# Fitting a minibinder to a streptococcal MutR regulator

The starting design is an 80-residue minibinder that lays its first and third helices against a MutR-family positive transcriptional regulator from Streptococcus. All structures and binding effects here are computed, with nothing measured experimentally.

Target: MEQIGKVFRQLRESRNISLRQATGGQFSPSMLSRFETGQSELSVGKFLFALENISASVEEILFLARGFQYDTDSELRKEITDILDPKNIAPLEDLYRKEYQKYANSQNKQKHILNAIMIKSYMKSMDETVELTREEGEVLHDYLFSTEIWGEL

Starting design: SDDIFSKLFNIRKKIRRLFKKYEESDDDDDDDDDDIFEYKNILKFFKKKLKDLLKEIDLFSPTQRFIPFFILLLDYKKKQ

Structure prediction before any mutation:
């Protein structure tokens, strides 16, 4: 829920559209600002109107929101950064295996395999022979192209 | 200014259409060399375009992490 407002703000600002332009005189810019910061909700009618004014679709904003929900775990980013060594892939391989242990221990929660795939993206930058497993390829394909509501990750 | 979010979403749509076209071609025609050559060139072109887009994007942005994911998926699909 909070992620939709944050994604809307980033999309609006990236297109150089002001709060006033996005509301189109139909409601107050301060109301839109509170929605963007997660301080209040916006009615469906106002939200759809504001989306139109920034030339965005619902599918576009939901896809982008997946990136924000997936990437809320700053702990993994810190772990990767702390161990990253361009001449030694082994620490990344260890982190990858550790993430699969979490996956197995959590009854296959999807976030852990997505974390493992993120670690593999760094591994592949060091070793071109690194490949996704079949399960990883299927999970990643579904993640990138699913139209499901992403608040469950 | 360039809208990186629209570019990312449009890249997603193009990749989805590419995968769908490739899968349908495999179902209907095993011997169409021009179609196979076209698909391989399209995949190579998108992978290069994603790498070029990476040079323009801060990869530490939450939404921009989709780019490494798309590159991994394209490489996986190419090797199937």
């Amino acid at each position: 829920m909070e992620q939709i407002g944050k994604v809307f703000r980033q999309l609006r600002e990236s297109r150089n559209i002001s709060l006033r332009q996005a509301t189109g005189g139909q409601f107050s810019p301060s109301m839109l600002s509170r929605f963007e910061t997660g301080q209040s909700e916006l009615s469906v009618g106002k939200f759809l109107f504001a989306l139109e004014n920034i030339s965005a679709s619902v599918e576009e904003i939901l896809f982008l929101a997946r990136g924000f929900q997936y990437d809320t775990d700053s702990e993994l980013r810190k772990e990767i950064t702390d161990i990253l060594d361009p001449k030694n892939i082994a620490p990344l391989e260890d982190l990858y295996r550790k993430e699969y242990q979490k996956y197995a221990n959590s009854q296959n929660k999807q976030k852990h395999i997505l974390n493992a795939i993120m670690i593999k993206s760094y591994m592949k930058s060091m070793d071109e022979t690194v490949e996704l497993t079949r399960e990883e390829g299927e999970v990643l394909h579904d993640y990138l192209f699913s139209t499901e509501i992403w608040g469950e990750l | 200014s360039d809208d990186i979010f629209s570019k990312l979403f449009n890249i997603r749509k193009k990749i989805r259409r590419l995968f769908k076209k490739y899968e349908e071609s495999d179902d209907d025609d095993d011997d169409d060399d021009d179609d196979i050559f076209e698909y391989k060139n399209i995949l190579k072109f998108f992978k290069k375009k994603l790498k070029d887009l990476l040079k323009e994007i801060d990869l530490f942005s939450p939404t921009q992490r989709f780019i490494p994911f798309f590159i991994l998926l394209l490489d996986y699909k190419k090797k199937q």

Binder helix 1 runs from the target's Q10 and S14, past E59 and F63, to F145. Helix 3 shares the greasy surface around the target's F63, L144 and F145, with charged contacts to target D71 at one end and K124 and E131 at the other. Each mutant is made from the best design so far, the incumbent, and compared with it.

## The two contact helices

Does swapping D to H at position 2, F to I at 9, R to M at 12 and F to T at 19 cost affinity? Yes, the mutant is predicted to retain far less. It cannot be placed reliably, but the swaps remove two rings from the target's F63 and F145 surface and a salt bridge to its E59.

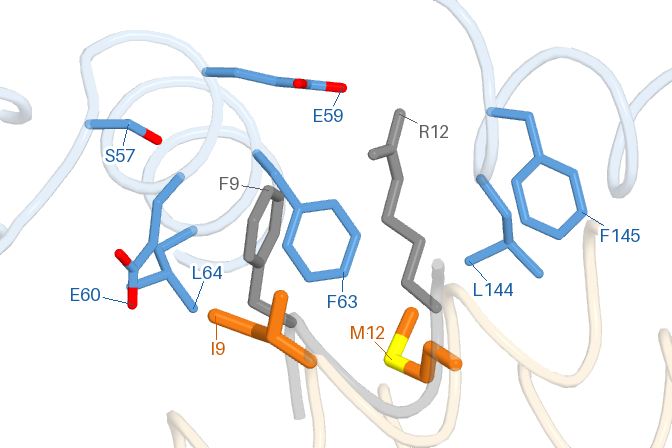
Swaps R to M at 12 and F to I at 9 are overlaid on the incumbent's pose near target E59 and F63, with old side chains gray, new ones orange and target residues blue. Dashes in these pictures mark polar contacts in a single prediction; some don't hold up in repeat predictions, and the text doesn't count them.

Do F to K at position 5 and L to I at 72 improve complementarity? No, predicted binding worsens, and the pose is uncertain. Lysine may suit the target's L11 and L64 poorly, or isoleucine's earlier branch may fit badly beside target S121, K124 and L132.

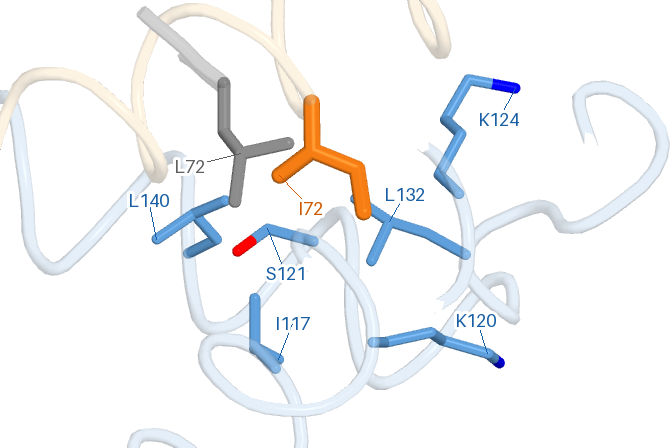
The L to I swap at 72 appears with target S121, K124 and L132.

Do P to L at position 62 and F to S at 66 make a stronger binder? No, a far weaker one is predicted, with no dependable placement. Binder P62 originally meets target F68 and D71, while F66 covers target F63, G67, Y143 and L144, a patch that small, polar serine probably cannot fill.

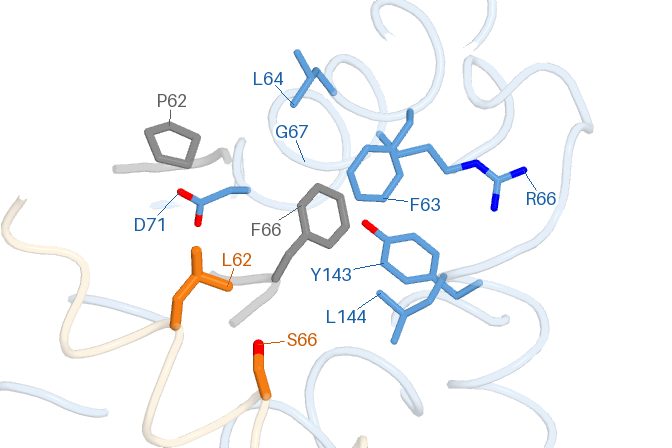
Swaps F to S at 66 and P to L at 62 are overlaid on the incumbent's pose near target F63 and D71.

Would you expect F to M at position 9 and F to L at 66 to destabilise the complex? Yes, it is likely much destabilised. Both original rings touch target F63. Shrinking them together may leave too little packing, though the mutant's geometry is unresolved.

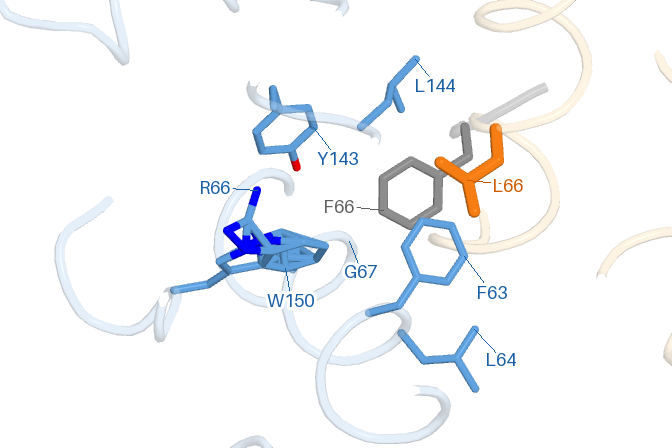
The F to L swap at 66 is overlaid on the incumbent's pose beside target F63 and G67.

Does the mutant with F to L at position 19 and L to F at 73 retain less affinity? Yes, far less is predicted. Both original residues rest on target H141 and F145. No trustworthy pose emerges, but ring and branched chain apparently cannot trade places.

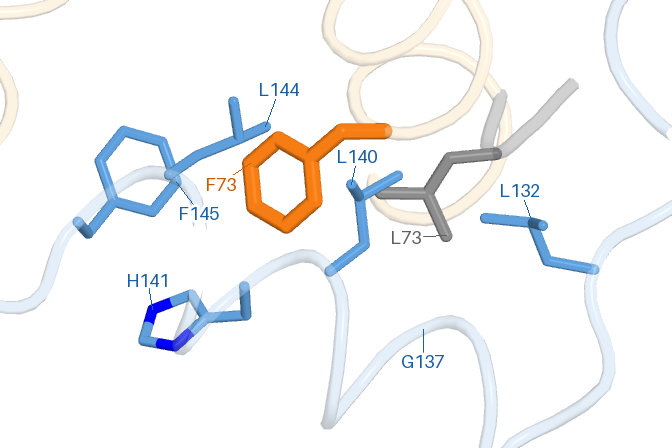
The L to F swap at 73 appears with target L140, H141 and F145.

## The charged edges

Do F to Y at position 5, I to L at 15, R to K at 65 and D to K at 75 improve the fit? No, modelled binding worsens sharply, leaving the new contacts unknown. One possible cause is that binder D75's salt bridge to target K124 gives way to repulsion.

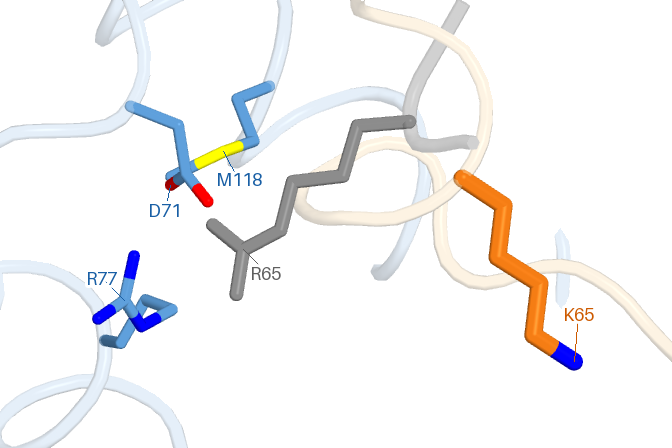
The R to K swap at 65 is overlaid on the incumbent's pose near target D71, R77 and M118.

Is binding stronger with S to D at position 61, P to A at 62, L to R at 72 and D to E at 75? No, it is predicted to be far weaker, without a reliable pose. Aspartate may repel target D71, and arginine brings charge where leucine lay against target K124 and L132.

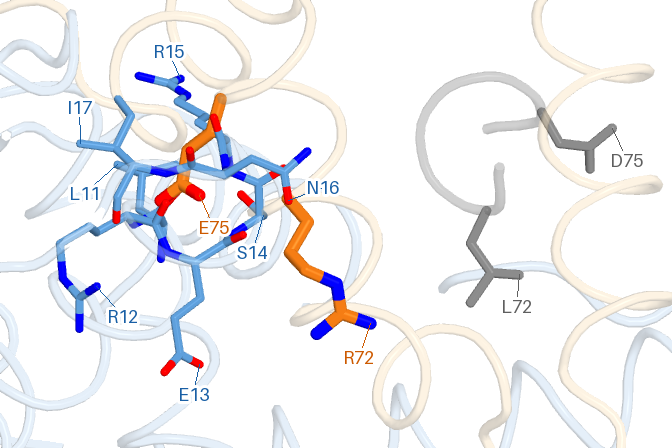
Swaps L to R at 72 and D to E at 75 are overlaid on the incumbent's pose, with target L11 through I17 drawn.

Would R to Y at position 16 and P to R at 68 destabilise the complex? No, it is likely much stabilised, and this mutant becomes the incumbent. Binder Y16 gives up a salt bridge to target E59 and lies against F145 and E148. Binder R68 reaches target M118, S121 and Y122, where proline only grazed S121, and binder Q64 gains a hydrogen bond to that Y122. Removing proline may also steady helix 3, but neither swap is tested alone.

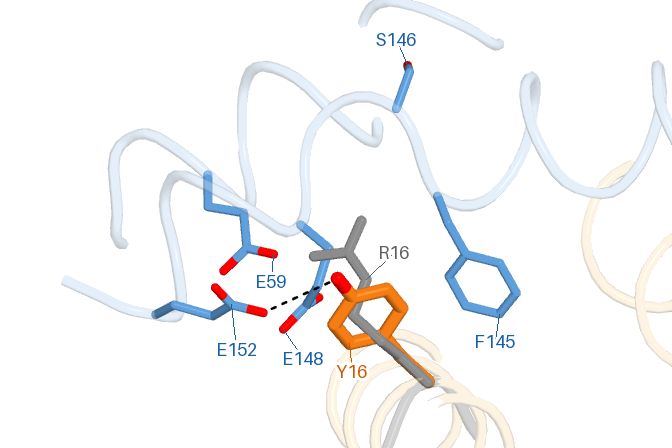
The R to Y swap at 16 appears with target E59, F145 and E148.

## Around the target's F63 and G67

Do F to M at position 66 and Y to D at 76 lower affinity? No, predicted affinity stays about the same, and the incumbent remains. Methionine keeps contact with target F63, G67, Y143 and L144, suggesting that a ring is dispensable here. Aspartate still touches target L132 but loses R134 and G137.

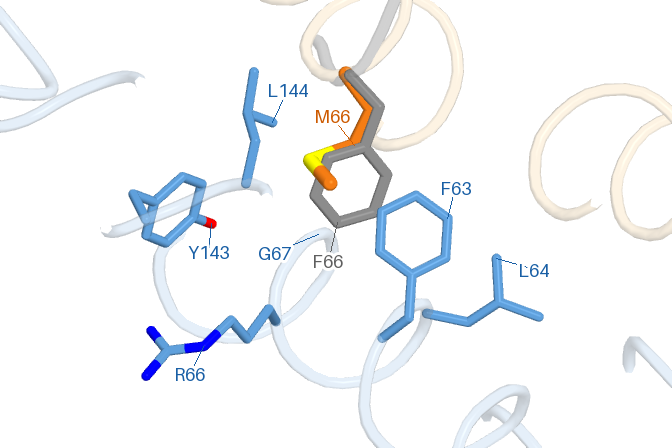
The F to M swap at 66 appears with target F63, G67 and Y143.

Do F to G at position 60, R to K at 65, F to L at 66 and K to Y at 77 improve complementarity? Yes, predicted binding improves, and all four carry forward. Glycine trades packing against target R77 for a backbone hydrogen bond. Lysine loses a salt bridge to target D73 but hydrogen-bonds to Y143 and the G67 backbone, while tyrosine bonds to target H141. These polar gains may offset leucine's smaller footprint, on target G67 and F68.

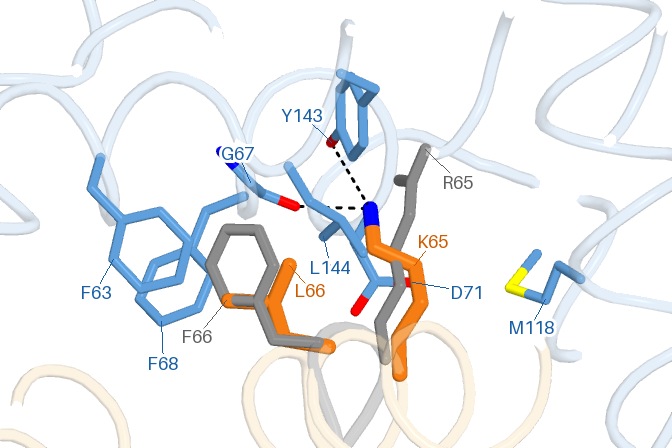
Swaps F to L at 66 and R to K at 65 appear with target G67, F68 and Y143.

Do R to Y at position 12, I to L at 15, F to A at 69 and D to S at 75 make a stronger binder? Yes, it is predicted to be stronger and becomes the incumbent. Tyrosine surrenders salt bridges to target E59 and E148, stays against F63 and F145, and hydrogen-bonds to target R66. Its ring may suit those aromatic neighbours. Leucine keeps touching target F145, and serine replaces a salt bridge with hydrogen bonds to target K124 and E131. Alanine reaches only target Y70 and L140, a loss of packing that does not explain the gain.

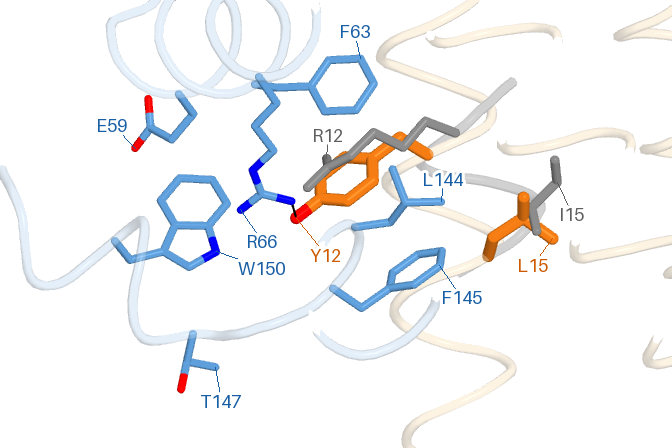
Swaps R to Y at 12 and I to L at 15 appear with target F63, R66 and F145.

Would you expect F to Q at position 5, L to P at 15, K to E at 65 and Y to L at 77 to destabilise the complex? Yes, it is likely much destabilised. The binder shifts, positions 5 and 15 nearly lose contact, and the hydrogen bond to target H141 disappears. Proline probably distorts helix 1, and glutamate's new salt bridge to target R77 apparently cannot compensate.

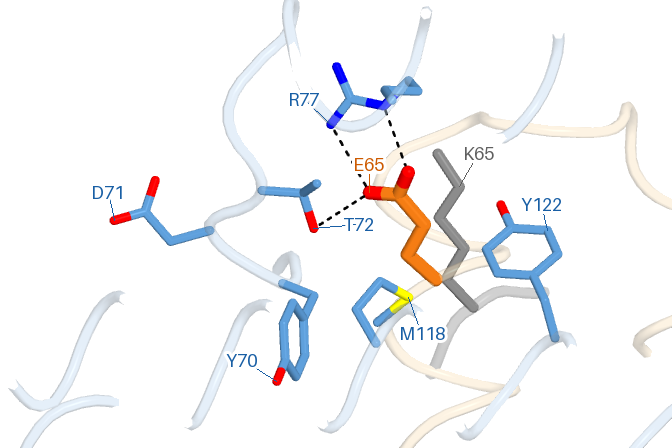
The K to E swap at 65 appears with target D71, T72 and R77.

Is less affinity retained with L to V at position 15, K to D at 51, L to Q at 66 and A to E at 69? Yes, far less is predicted. The pose moves, valine leaves target F145, and helix 2 loses its salt bridge to target E128. Glutamine only brushes target F63 and glutamate lies against L140, suggesting that polar groups suit this greasy centre poorly.

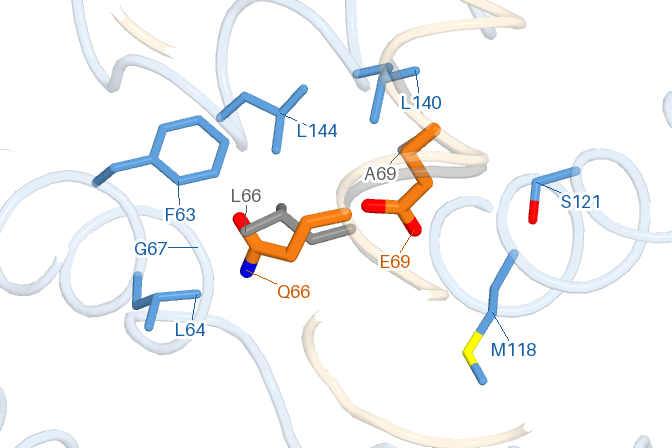
Swaps L to Q at 66 and A to E at 69 appear with target F63 and L140.

## Along helix 3 and the tip of helix 1

Do F to L at position 70 and L to I at 73 improve the fit? No, computed binding worsens. Position 70 keeps target F145 but loses F63 and L144, while position 73 exchanges target G137 and F145 for L140. Both remain hydrophobic, so reach and shape probably matter.

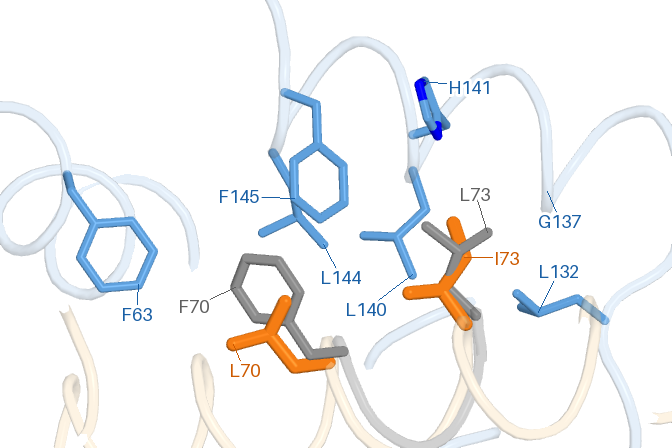
Swaps L to I at 73 and F to L at 70 appear with target F63, H141 and F145.

Is the mutant with F to K at position 5 and Y to F at 76 a stronger binder? No, it is predicted to be weaker. Lysine keeps target L11 and L64 but loses Q10 and S14, and binder S1 and D3 lose polar links to target R15. Phenylalanine preserves tyrosine's contacts and adds target R134, making position 5 the likelier cause.

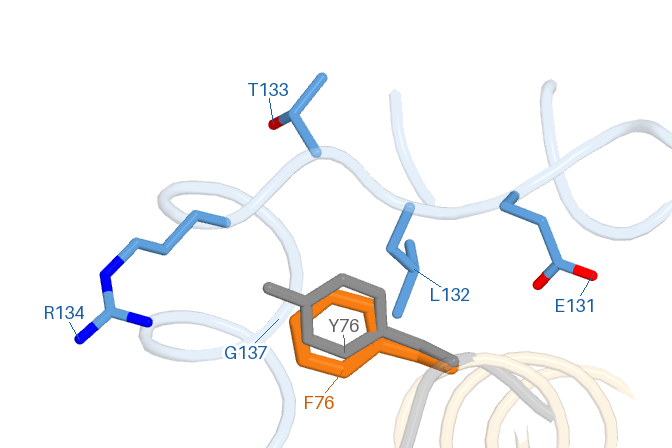
The Y to F swap at 76 appears with target L132, R134 and G137.

Would F to Y at position 5, K to M at 65, L to A at 73 and S to K at 75 destabilise the complex? Yes, a large loss of stability is expected. Tyrosine keeps the old ring's contacts, but methionine forfeits the salt bridge to target D71, alanine no longer reaches target H141 or F145, and lysine puts like charge beside target K124. Any of these could contribute.

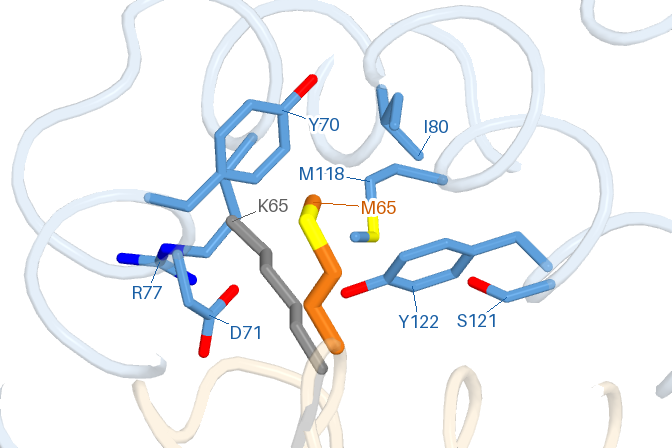
The K to M swap at 65 appears with target D71, R77 and M118.

Do L to R at position 66 and L to I at 72 cost affinity? Yes, the mutant is predicted to retain far less, and its placement is unclear. Arginine probably sits poorly where leucine met the target's F63, G67 and positively charged R66. Isoleucine may also disturb packing around target L132.

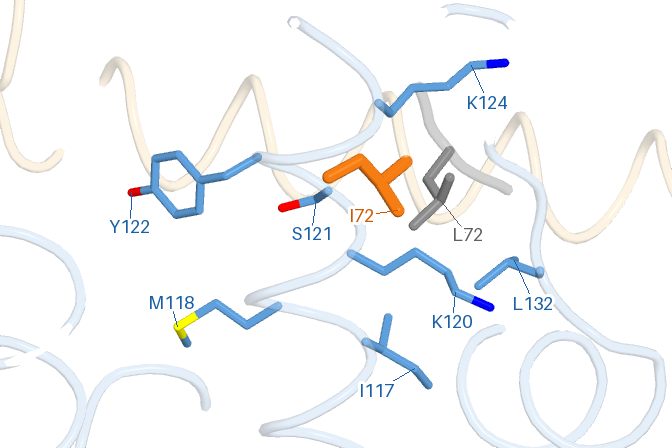
The L to I swap at 72 is overlaid on the incumbent's pose near target K120, K124 and L132.

## The whole interface

The best design overall carries Y12, L15, Y16, G60, K65, L66, R68, A69, S75 and Y77. It is predicted to bind far better than the start, with a confidently modelled interface.

Final design: SDDIFSKLFNIYKKLYRLFKKYEESDDDDDDDDDDIFEYKNILKFFKKKLKDLLKEIDLGSPTQKLIRAFILLLSYYKKQ

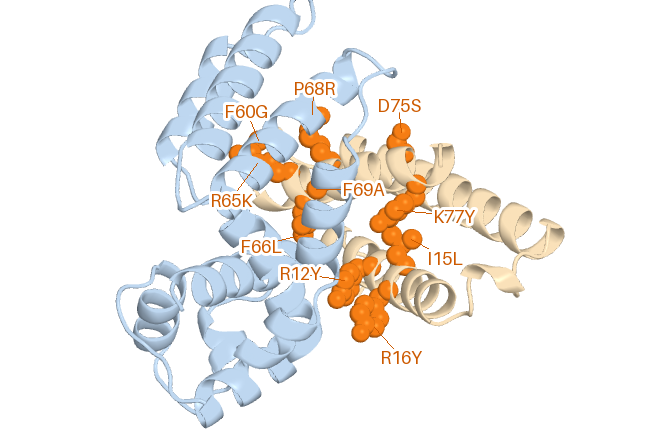
The final complex shows the target in pale blue and the binder in pale orange, with changed side chains as orange spheres.

The predictions favor broad hydrophobic cover over the target's F63, L144 and F145: aromatic rings at binder positions 9, 12, 16, 19 and 70, with leucines at 15, 66 and 73. On the flanks, they favor binder F5 against target L11 and L64, and binder L72 against target L132. Position 66 can accept several nonpolar shapes, depending on accompanying swaps, and 69 can be small.

Around the rim, they favor lysine at 65 near target D71, arginine over proline at 68, and hydrogen-bonding side chains at 75 and 77. They disfavor polar residues at 66, lysine at 5 or 75, proline within helix 1, isoleucine at 72 or 73, and smaller side chains at 9, 19 or 70. Because swaps always come in groups, each preference is an inference, but together they point to a closely fitted greasy centre bordered by matched polar contacts.